Designing an antibody against a deazaflavin-dependent oxidoreductase

The target is a nitroreductase family deazaflavin-dependent oxidoreductase from Nitrososphaerota: MKFKAVLETKGRDTGKMHRVWLLAVKYEGKLYFSRRNTNSDWLKNAQKNPDVRIEFGGQSFAGRASLVSDDSLCKKISQLKYDDEKRANEPRVVLEVDYN

The starting antibody Fv, with its heavy chain (HC) and light chain (LC) each numbered sequentially, is: VH: QVQLQQSDAELVKPGASVKISCKASGYTNTYNEYHWAKQKPEQGLEWIGYIDADYGTIKYNEKFKGKATLTADKSSSTAYMQLNSLTSEDSAVYFCKRGLLGHWGQGTTLTVSS VL: DIQMTQSPASLSVSVGETVTITCRASENIRDYLAWYQQKQGKSPQLLVYAADSLADGVPSRFSGSGSGTQYSLKINSLQSEDFGSYYCQHLGDYPYTFGGGTRLEIK

Predicted starting complex, target first:
């Protein structure tokens, strides 16, 4: 299930909170964000400080972020995120947020 | 289930200060970011600012700098807004909201009369 | 500050009709827009966020659309519980200003 969400991360250099609006995937009770490259500030921020915030559907949660190392899970998330077969099969860095 | 409970309506004289509270309950995890808005019937809604008590961030609408002071107590899940040097222009309903997209409190009516 | 021009200011309509409310931003807000419903004497309730994403529990007769500086809220098959006031708010840059509101009344 995919939808737009707010991801809020602590700036790795500034310590200030940064908000981005991203397409998210909810899968097995967790939220997932993905990117083709590692150059995004939110991805770098979440790796440095994994205590993050998410907002979607009118609800707000504190969460714990981690990179997904399981290649089959990364592929599954990409397939849930993209309807186009080419984009669904492209390699991506996937961030998992556990907000339970 | 989840709830933001604001303090009761206030009737005060010009020049006074007031402190409005907003207590969060029923949430399953901690989240200490609160936004505040002002509503006058003829003028609609105005965003005042927000406080993030977990990270110490506060941002004000410039219109409300010096008028409003935002604070929060993480241990009680309560946010506060103090309004100073009150005039009749401050008479309004004030709302808190948890997060950018979250729930709104029920509102606190402030009446400033001479 | 980004100005939000909301129209119309009021509408008088009947149950079953289709309603469209618009908001124009003074600059590109990149779909960072929310719509709220506020019933008499109540606090606002989120209907739509990110211009077109329905909040949880909101009936599918509500829909948001638009991009850039032009955004709309549409209500299909208006129900009696839909009467009240509606506001847009941009969330693009500080301050997060609201539109002036639309009062939707029964005809």
């Amino acid at each position: 299930m995919k939808f737009k969400a707010v991801l809020e991360t602590k700036g790795r250099d500034t310590g200030k909170m940064h908000r981005v609006w991203l397409l998210a995937v909810k899968y097995e009770g967790k939220l997932y964000f993905s990117r083709r490259n590692t150059n995004s500030d939110w991805l770098k921020n979440a790796q440095k400080n994994p205590d993050v915030r998410i907002e979607f559907g009118g609800q707000s949660f504190a969460g714990r972020a981690s990179l997904v190392s399981d290649d089959s899970l990364c592929k599954k998330i990409s397939q849930l995120k993209y309807d186009d077969e080419k984009r669904a099969n492209e390699p991506r860095v996937v961030l998992e947020v556990d907000y339970n | 289930q989840v709830q933001l409970q604001q303090s009761d309506a206030e009737l005060v004289k010009p020049g006074a200060s007031v402190k409005i509270s907003c207590k969060a309950s029923g949430y399953t995890n901690t989240y200490n970011e609160y936004h505040w808005a002002k509503q006058k019937p003829e003028q609609g809604l105005e965003w005042i600012g927000y406080i993030d008590a977990d990270y110490g961030t506060i941002k004000y609408n410039e219109k409300f700098k010096g008028k409003a002071t935002l604070t929060a107590d993480k241990s009680s899940s309560t946010a506060y807004m103090q309004l100073n040097s009150l005039t009749s222009e401050d008479s309004a309903v004030y709302f808190c909201k948890r997060g950018l997209l979250g729930h709104w409190g029920q509102g606190t009516t402030l009446t400033v009369s001479s | 500050d980004i100005q939000m021009t909301q129209s119309p200011a009021s509408l008088s309509v009947s149950v079953g009709e289709t309603v469209t409310i618009t908001c124009r931003a003074s600059e590109n807000i990149r779909d960072y827009l929310a719509w709220y419903q506020q019933k008499q004497g109540k606090s606002p309730q989120l209907l739509v966020y990110a211009a077109d994403s329905l909040a949880d529990g909101v009936p599918s007769r509500f829909s948001g659309s638009g991009s850039g500086t032009q955004y709309s809220l549409k209500i299909n098959s208006l129900q009696s519980e839909d009467f009240g006031s509606y506001y847009c708010q941009h969330l693009g840059d500080y301050p997060y200003t609201f539109g002036g509101g639309t009062r939707l009344e029964i005809k």

All structures here are models, so every effect on binding is a prediction, not a measurement.

What happens when the starting design receives HC D54H and LC Y94Q? The mutant is computed to be strongly unfavorable. HC D54, in CDR-H2, packs against target R53 and forms a salt bridge with it, while LC Y94 only grazes target R19. The mutant has no reliable pose. Histidine gives up the negative charge that suits arginine, a plausible cost, although the two mutations cannot be judged separately.

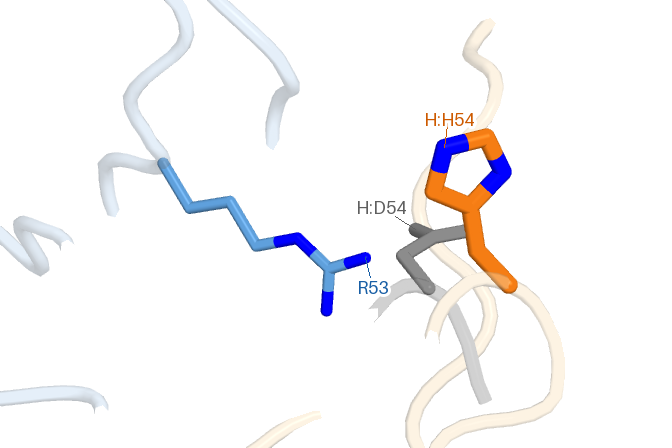
HC D54H beside target R53, with the old side chain in gray, the new one in orange and the target in blue. The close-ups each come from a single predicted structure, whose polar contacts are dashed; only those that persist from model to model count as bonds in the text.

How do HC E33T and LC L91R fare together? They are computed to be strongly unfavorable. HC E33, in CDR-H1, has mixed surroundings: it pairs with target R19 and R53 but lies near the acidic target E8 and E55. LC L91, in CDR-L3, rests on target W21. Threonine removes both attraction and repulsion, and arginine puts a charge at a hydrophobic contact. With no dependable model of the complex, the cause stays open.

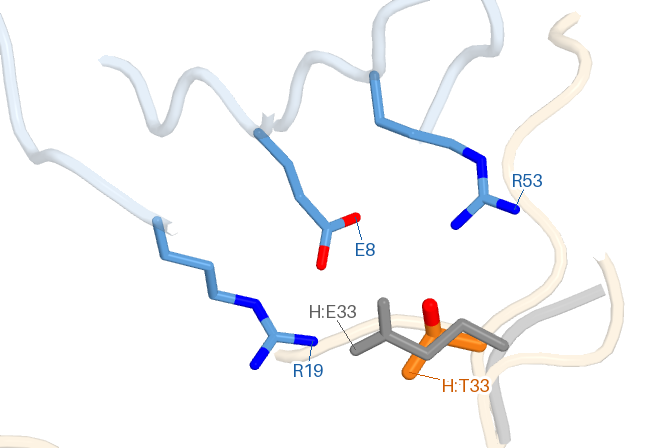
HC E33T with target E8, R19 and R53.

What is the effect of HC G99R with LC Y32F? The pair is computed to be very unfavorable. HC G99, in CDR-H3, lightly touches target E55 and S60, and LC Y32, in CDR-L1, packs on target W21. Phenylalanine keeps the ring, whereas arginine adds bulk where there was no side chain. Crowding may explain why the mutant finds no convincing pose, but the lost tyrosine hydroxyl could also matter.

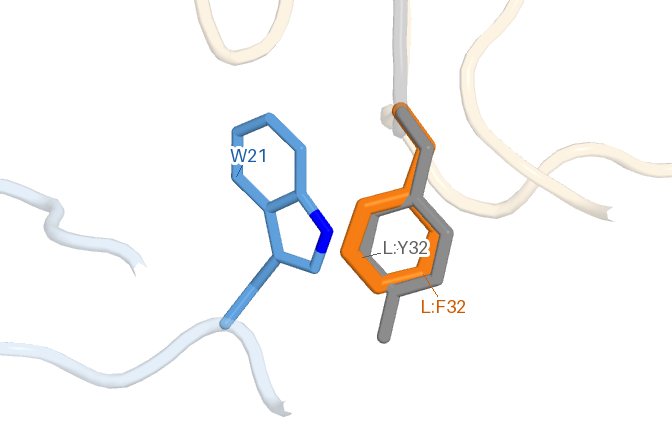
LC Y32F next to target W21.

Where do HC N29G and HC L100V lead? The result is computed to be strongly unfavorable, with the antibody's position left uncertain. HC N29, in CDR-H1, hydrogen-bonds to the backbone of target A62 and Y99, which takes a side chain that glycine lacks. HC L100, in CDR-H3, bonds to target E55 through its own backbone. Valine could keep that bond, though its branching might alter the loop.

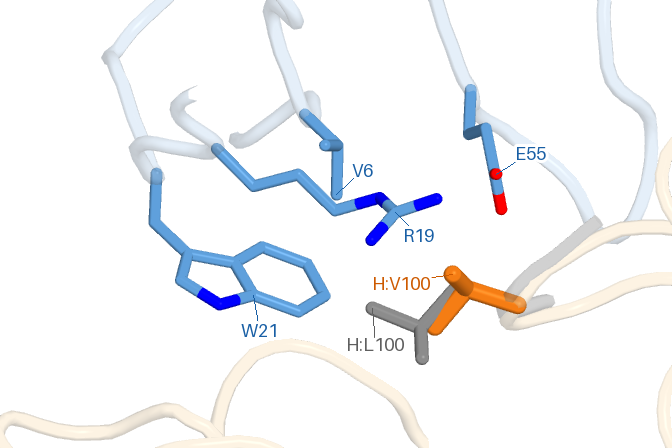
HC L100V among target V6, R19, W21 and E55.

What follows from HC Y31F and LC Y32I? This mutant is computed to be highly unfavorable and cannot be placed reliably. HC Y31, in CDR-H1, lies against target R53, S60 and F61 and hydrogen-bonds to target E55. Phenylalanine retains the bulk without the hydroxyl, while isoleucine at LC 32 removes the ring that meets target W21. Either could contribute.

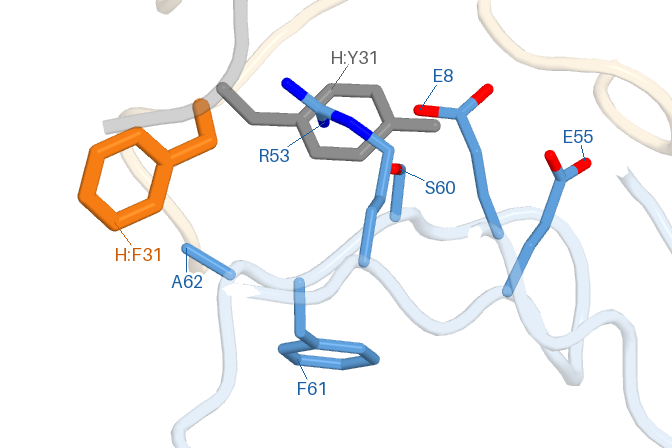
HC Y31F with target R53, E55, S60 and F61.

How does the design respond to HC H35F and HC L101F? The combination is computed to be strongly unfavorable. HC H35 only brushes target R19, but HC L101, in CDR-H3, packs on target W21 and E55 and makes a backbone hydrogen bond to the latter. No trustworthy pose remains. Rigid phenyl rings may fit poorly here, either against the target or within the antibody.

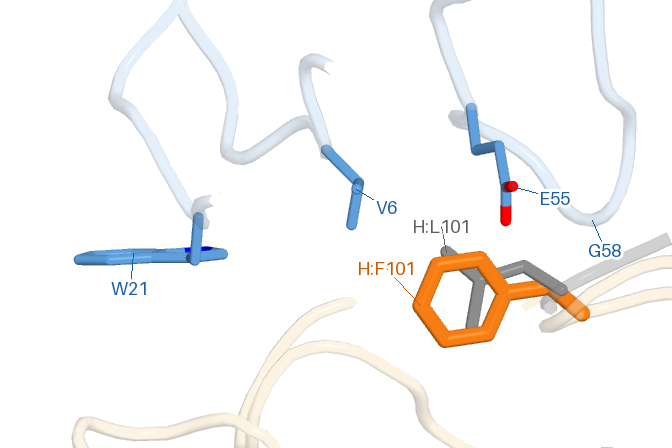
HC L101F near target V6, W21, E55 and G58.

What about HC Y50R with HC D54N? These CDR-H2 mutations are computed to be unfavorable, though less severely than the earlier ones. HC Y50 skims target R19, so arginine would bring like charges together. Asparagine keeps the shape of HC D54 but cannot form its salt bridge with target R53. The pose is again uncertain, and both changes may make the loop less suited to a basic patch.

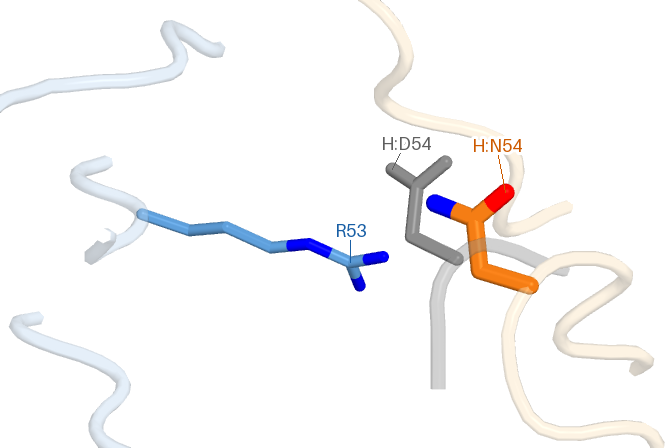
HC D54N beside target R53.

What do HC Y31E and LC D56L do? Together they are computed to be very unfavorable, leaving no credible pose. Glutamate replaces the ring at HC 31 with an acid near target E55. LC D56, in CDR-L2, packs on target G57, shares a backbone hydrogen bond with it and also bonds to target Q59. Leucine offers no polar side chain for this loop and strand, which may add to the cost.

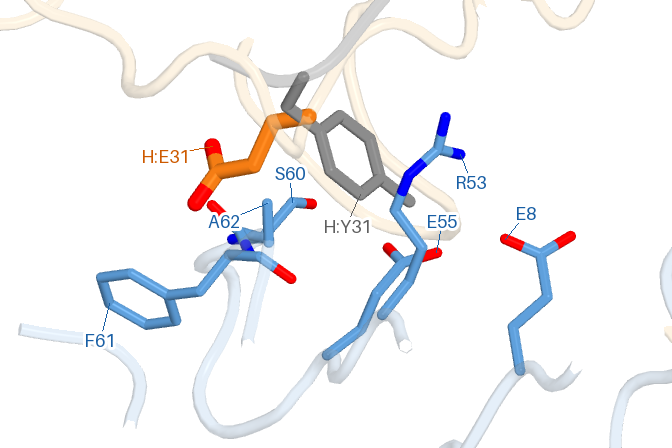
HC Y31E with target E8, R53, E55 and F61.

How does a mutant carrying HC Y55R, HC G102I and LC D56S compare? It is computed to be strongly unfavorable. HC Y55, in CDR-H2, packs on target K10, M17 and R53 and hydrogen-bonds to the backbone of target D51, so arginine would sit among positive charges. Isoleucine enlarges HC G102, which grazes target E55, G58 and S60, and serine shortens LC D56. Without a reliable pose, these possible costs cannot be separated.

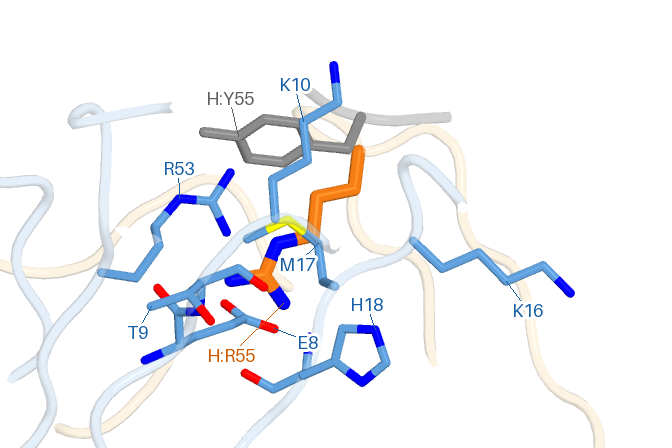
HC Y55R among target K10, K16, M17 and R53.

What comes of HC N29Q, HC Y55H and HC G102S? This set is computed to be highly unfavorable, and its placement is unresolved. Glutamine lengthens the side chain that bonds to the backbone of target A62 and Y99. Histidine may fall short of tyrosine's reach to target D51, and serine adds a side chain close to the target. Precise geometry may matter more here than chemical resemblance.

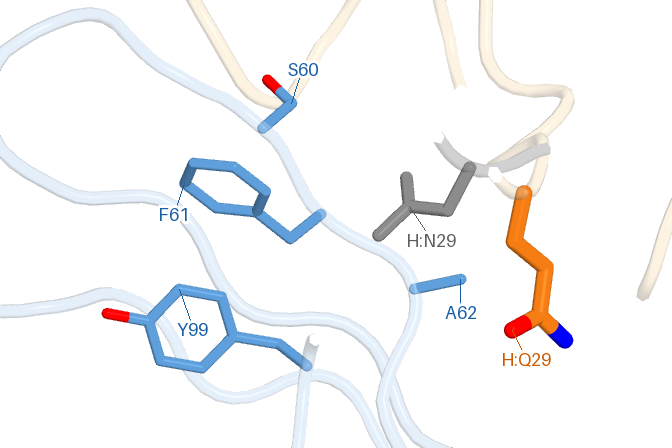
HC N29Q with target S60, F61, A62 and Y99.

What happens with LC D31E and LC Y94D? The pair is computed to be favorable and becomes the running best. LC D31, in CDR-L1, has no steady contact, whereas the longer glutamate just reaches target K4, an opposite charge. In CDR-L3, position 94 loses its faint touch on target R19. Elsewhere, HC N29 gains packing on target F61, HC L101 leaves target W21, and LC A50 loses a backbone bond to target K4. These mixed shifts do not clearly explain the gain.

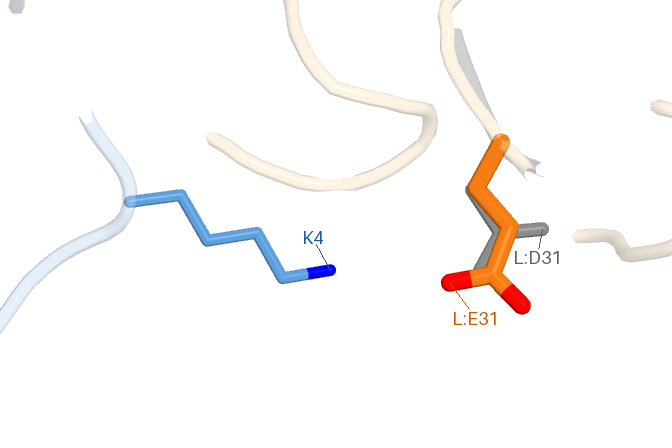
LC D31E near target K4.

How do LC G92K and LC Y96F affect the new running best? They are computed to be favorable, and both are carried forward. Position 92 makes no steady target contact before or after. LC Y96 hydrogen-bonds to target R19, while phenylalanine only brushes it. That bond appears dispensable, but the contacts give no clear reason why these CDR-L3 changes help.

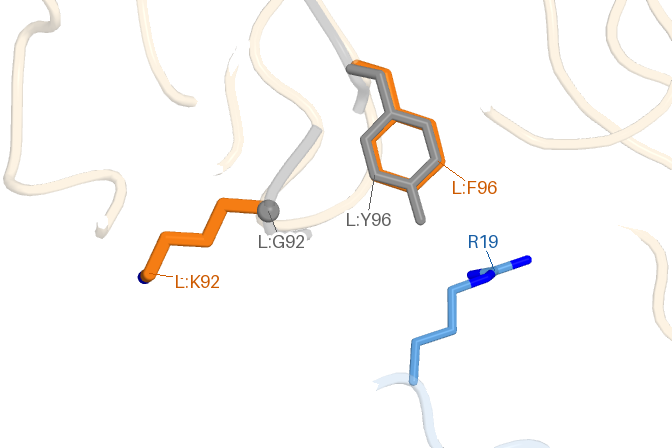
LC Y96F and LC G92K, with target R19.

What is the result of adding HC T30I and HC D52Y? It is computed to be strongly unfavorable. HC T30 makes only slight contact with target A62, but HC D52, in CDR-H2, forms a salt bridge with target R53. Tyrosine replaces this small acid with a large neutral ring, and the mutant has no dependable pose. Lost charge pairing is a likely contributor, though isoleucine may share the blame.

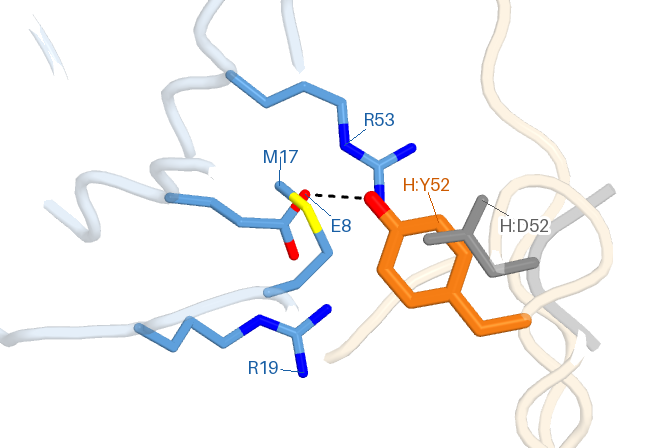
HC D52Y with target E8, M17, R19 and R53.

How does HC L101E fare alongside LC L91F? The mutant is computed to be very unfavorable and has no settled pose. In the running best both leucines pack on target W21, and HC L101 also lies against target E55. Glutamate would put an acid beside an acid, while phenylalanine keeps LC 91 hydrophobic. Repulsion at HC 101 is therefore the more natural suspect.

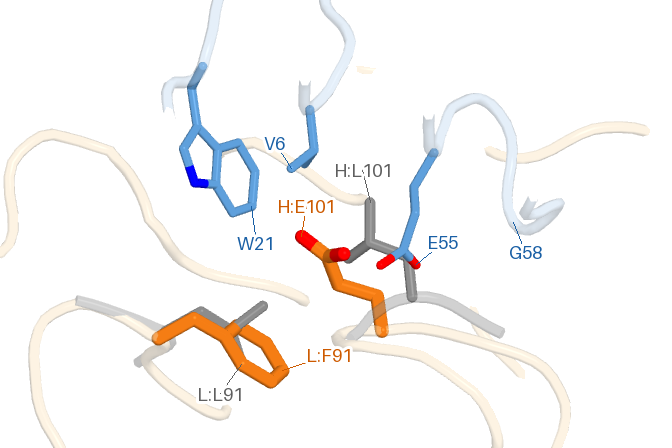
HC L101E and LC L91F with target V6, W21, E55 and G58.

What do HC Y31R, HC L100G and LC L91I bring? They are computed to be strongly unfavorable. Arginine at HC 31 would lie against target R53, a like charge. Glycine removes the packing that HC L100 now makes on target R19 and may loosen the backbone that bonds to target E55. Isoleucine reshapes the contact with target W21. No reliable pose emerges to show which matters most.

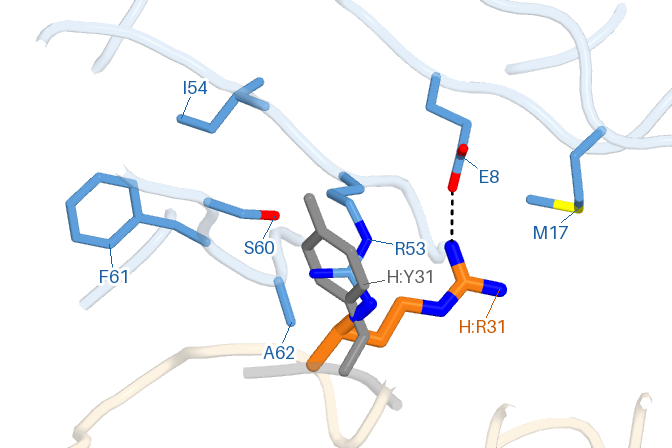
HC Y31R with target E8, R53, S60 and F61.

What happens on introducing HC Y50F and HC Y55G? The outcome is computed to be highly unfavorable. HC Y50 grazes target R19, and HC Y55 packs on target M17 and R53. After mutation, neither position holds a steady contact. Removing the whole ring at HC 55 is probably the greater loss, since glycine cannot cover those long target side chains.

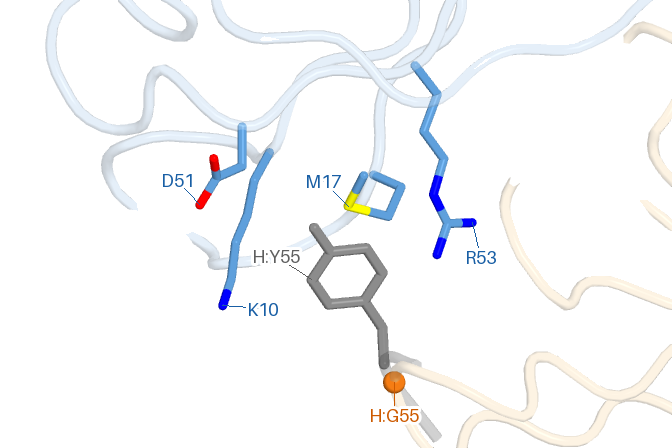
HC Y55G with target K10, M17, D51 and R53.

How do HC Y31V, HC Y34F and HC T57I compare with the running best? They are computed to be favorable, and all are kept. Valine gives up the hydrogen bond to target E55 but still packs on target R53, S60 and F61, and adds target A62. Position 34 stays out of contact. HC T57, in CDR-H2, has no steady partner, whereas isoleucine packs on target K16 and M17. The added nonpolar contact may outweigh a new approach of HC K59 to the like-charged target K16.

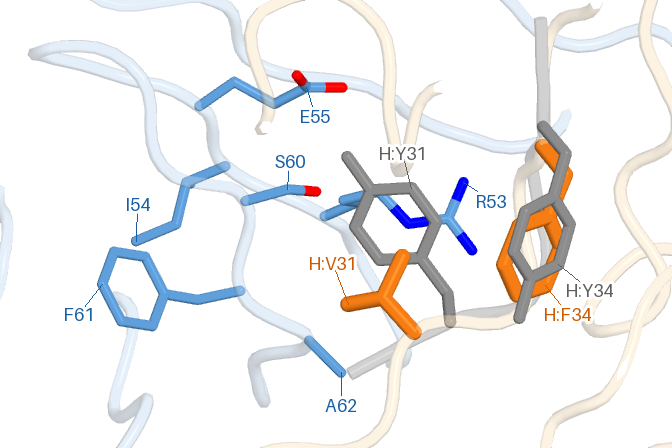
HC Y31V and HC Y34F, with target R53, S60, F61 and A62.

What is the effect of HC E33G with LC L91F? The pair is computed to be favorable and becomes the running best. Glycine only grazes target R53, giving up the salt bridges to it and target R19 but also the closeness to the acidic target E8 and E55. LC F91 packs on target V6, where leucine met target W21.

Other contacts shift too. HC Y55 and LC R30 gain backbone hydrogen bonds to target K10 and W21, respectively, and LC Y32 reaches target V20. HC D52 moves away from target E8, HC V31 from target S60, and LC Y49 from target W21. Less repulsion and more room may let the antibody settle better, though neither mutation is tested alone. The success of LC L91F here also points toward HC L101E as the earlier problem.

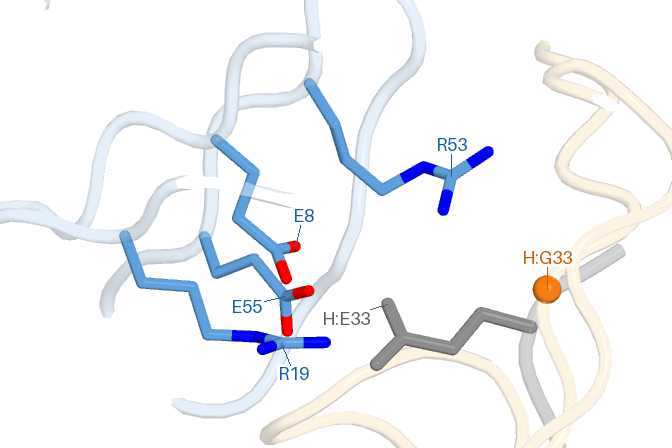
HC E33G with target E8, R19, R53 and E55.

This mutant is the overall best, with a confidently modeled interface and a computed outcome far more favorable than the start. It carries HC Y31V, E33G, Y34F and T57I, and LC D31E, L91F, G92K, Y94D and Y96F.

Its sequence is: VH: QVQLQQSDAELVKPGASVKISCKASGYTNTVNGFHWAKQKPEQGLEWIGYIDADYGIIKYNEKFKGKATLTADKSSSTAYMQLNSLTSEDSAVYFCKRGLLGHWGQGTTLTVSS VL: DIQMTQSPASLSVSVGETVTITCRASENIREYLAWYQQKQGKSPQLLVYAADSLADGVPSRFSGSGSGTQYSLKINSLQSEDFGSYYCQHFKDDPFTFGGGTRLEIK

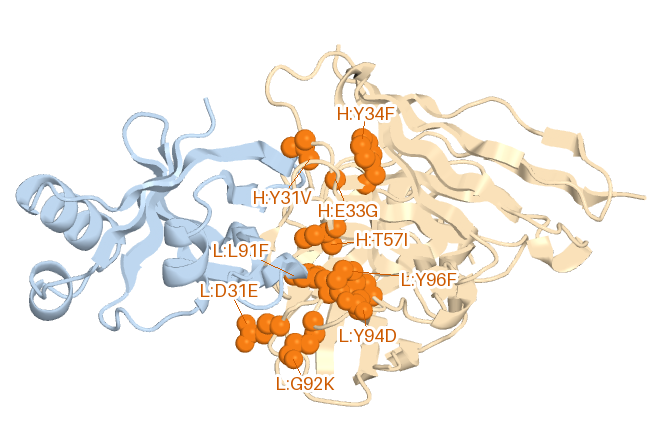
The whole final complex, with the target in pale blue, the antibody in pale orange and side chains that differ from the start as orange spheres.

The predictions favor a binder that covers the target's exposed strands with nonpolar side chains and places acids selectively. HC D52 and D54 pair with target R53, and LC E31 and D52 with target K4. For packing, the models favor compact HC V31 against target R53, F61 and A62, HC Y55 and I57 around target M17, LC Y32 and A50 on target W21, LC F91 on target V6, and HC L100 and LC F96 on target R19.

Hydrogen bonds involving backbone atoms appear worth preserving as well. They link HC N29 to target A62 and Y99, HC Y55 to target D51, HC R98 to target S60, HC L100 and L101 to target E55, and LC Y49 and D56 to target G57.

The predictions argue against removing the acids at HC 52 and 54, replacing HC N29 or Y55, enlarging the CDR-H3 glycines, or putting charges at HC 31, HC 101 or LC 91. Since the mutations always come in groups, these lessons remain inferences. At HC 33, where acidic and basic target residues cluster, the best design has glycine, suggesting that a salt bridge may not be worth keeping when it also brings like charges together.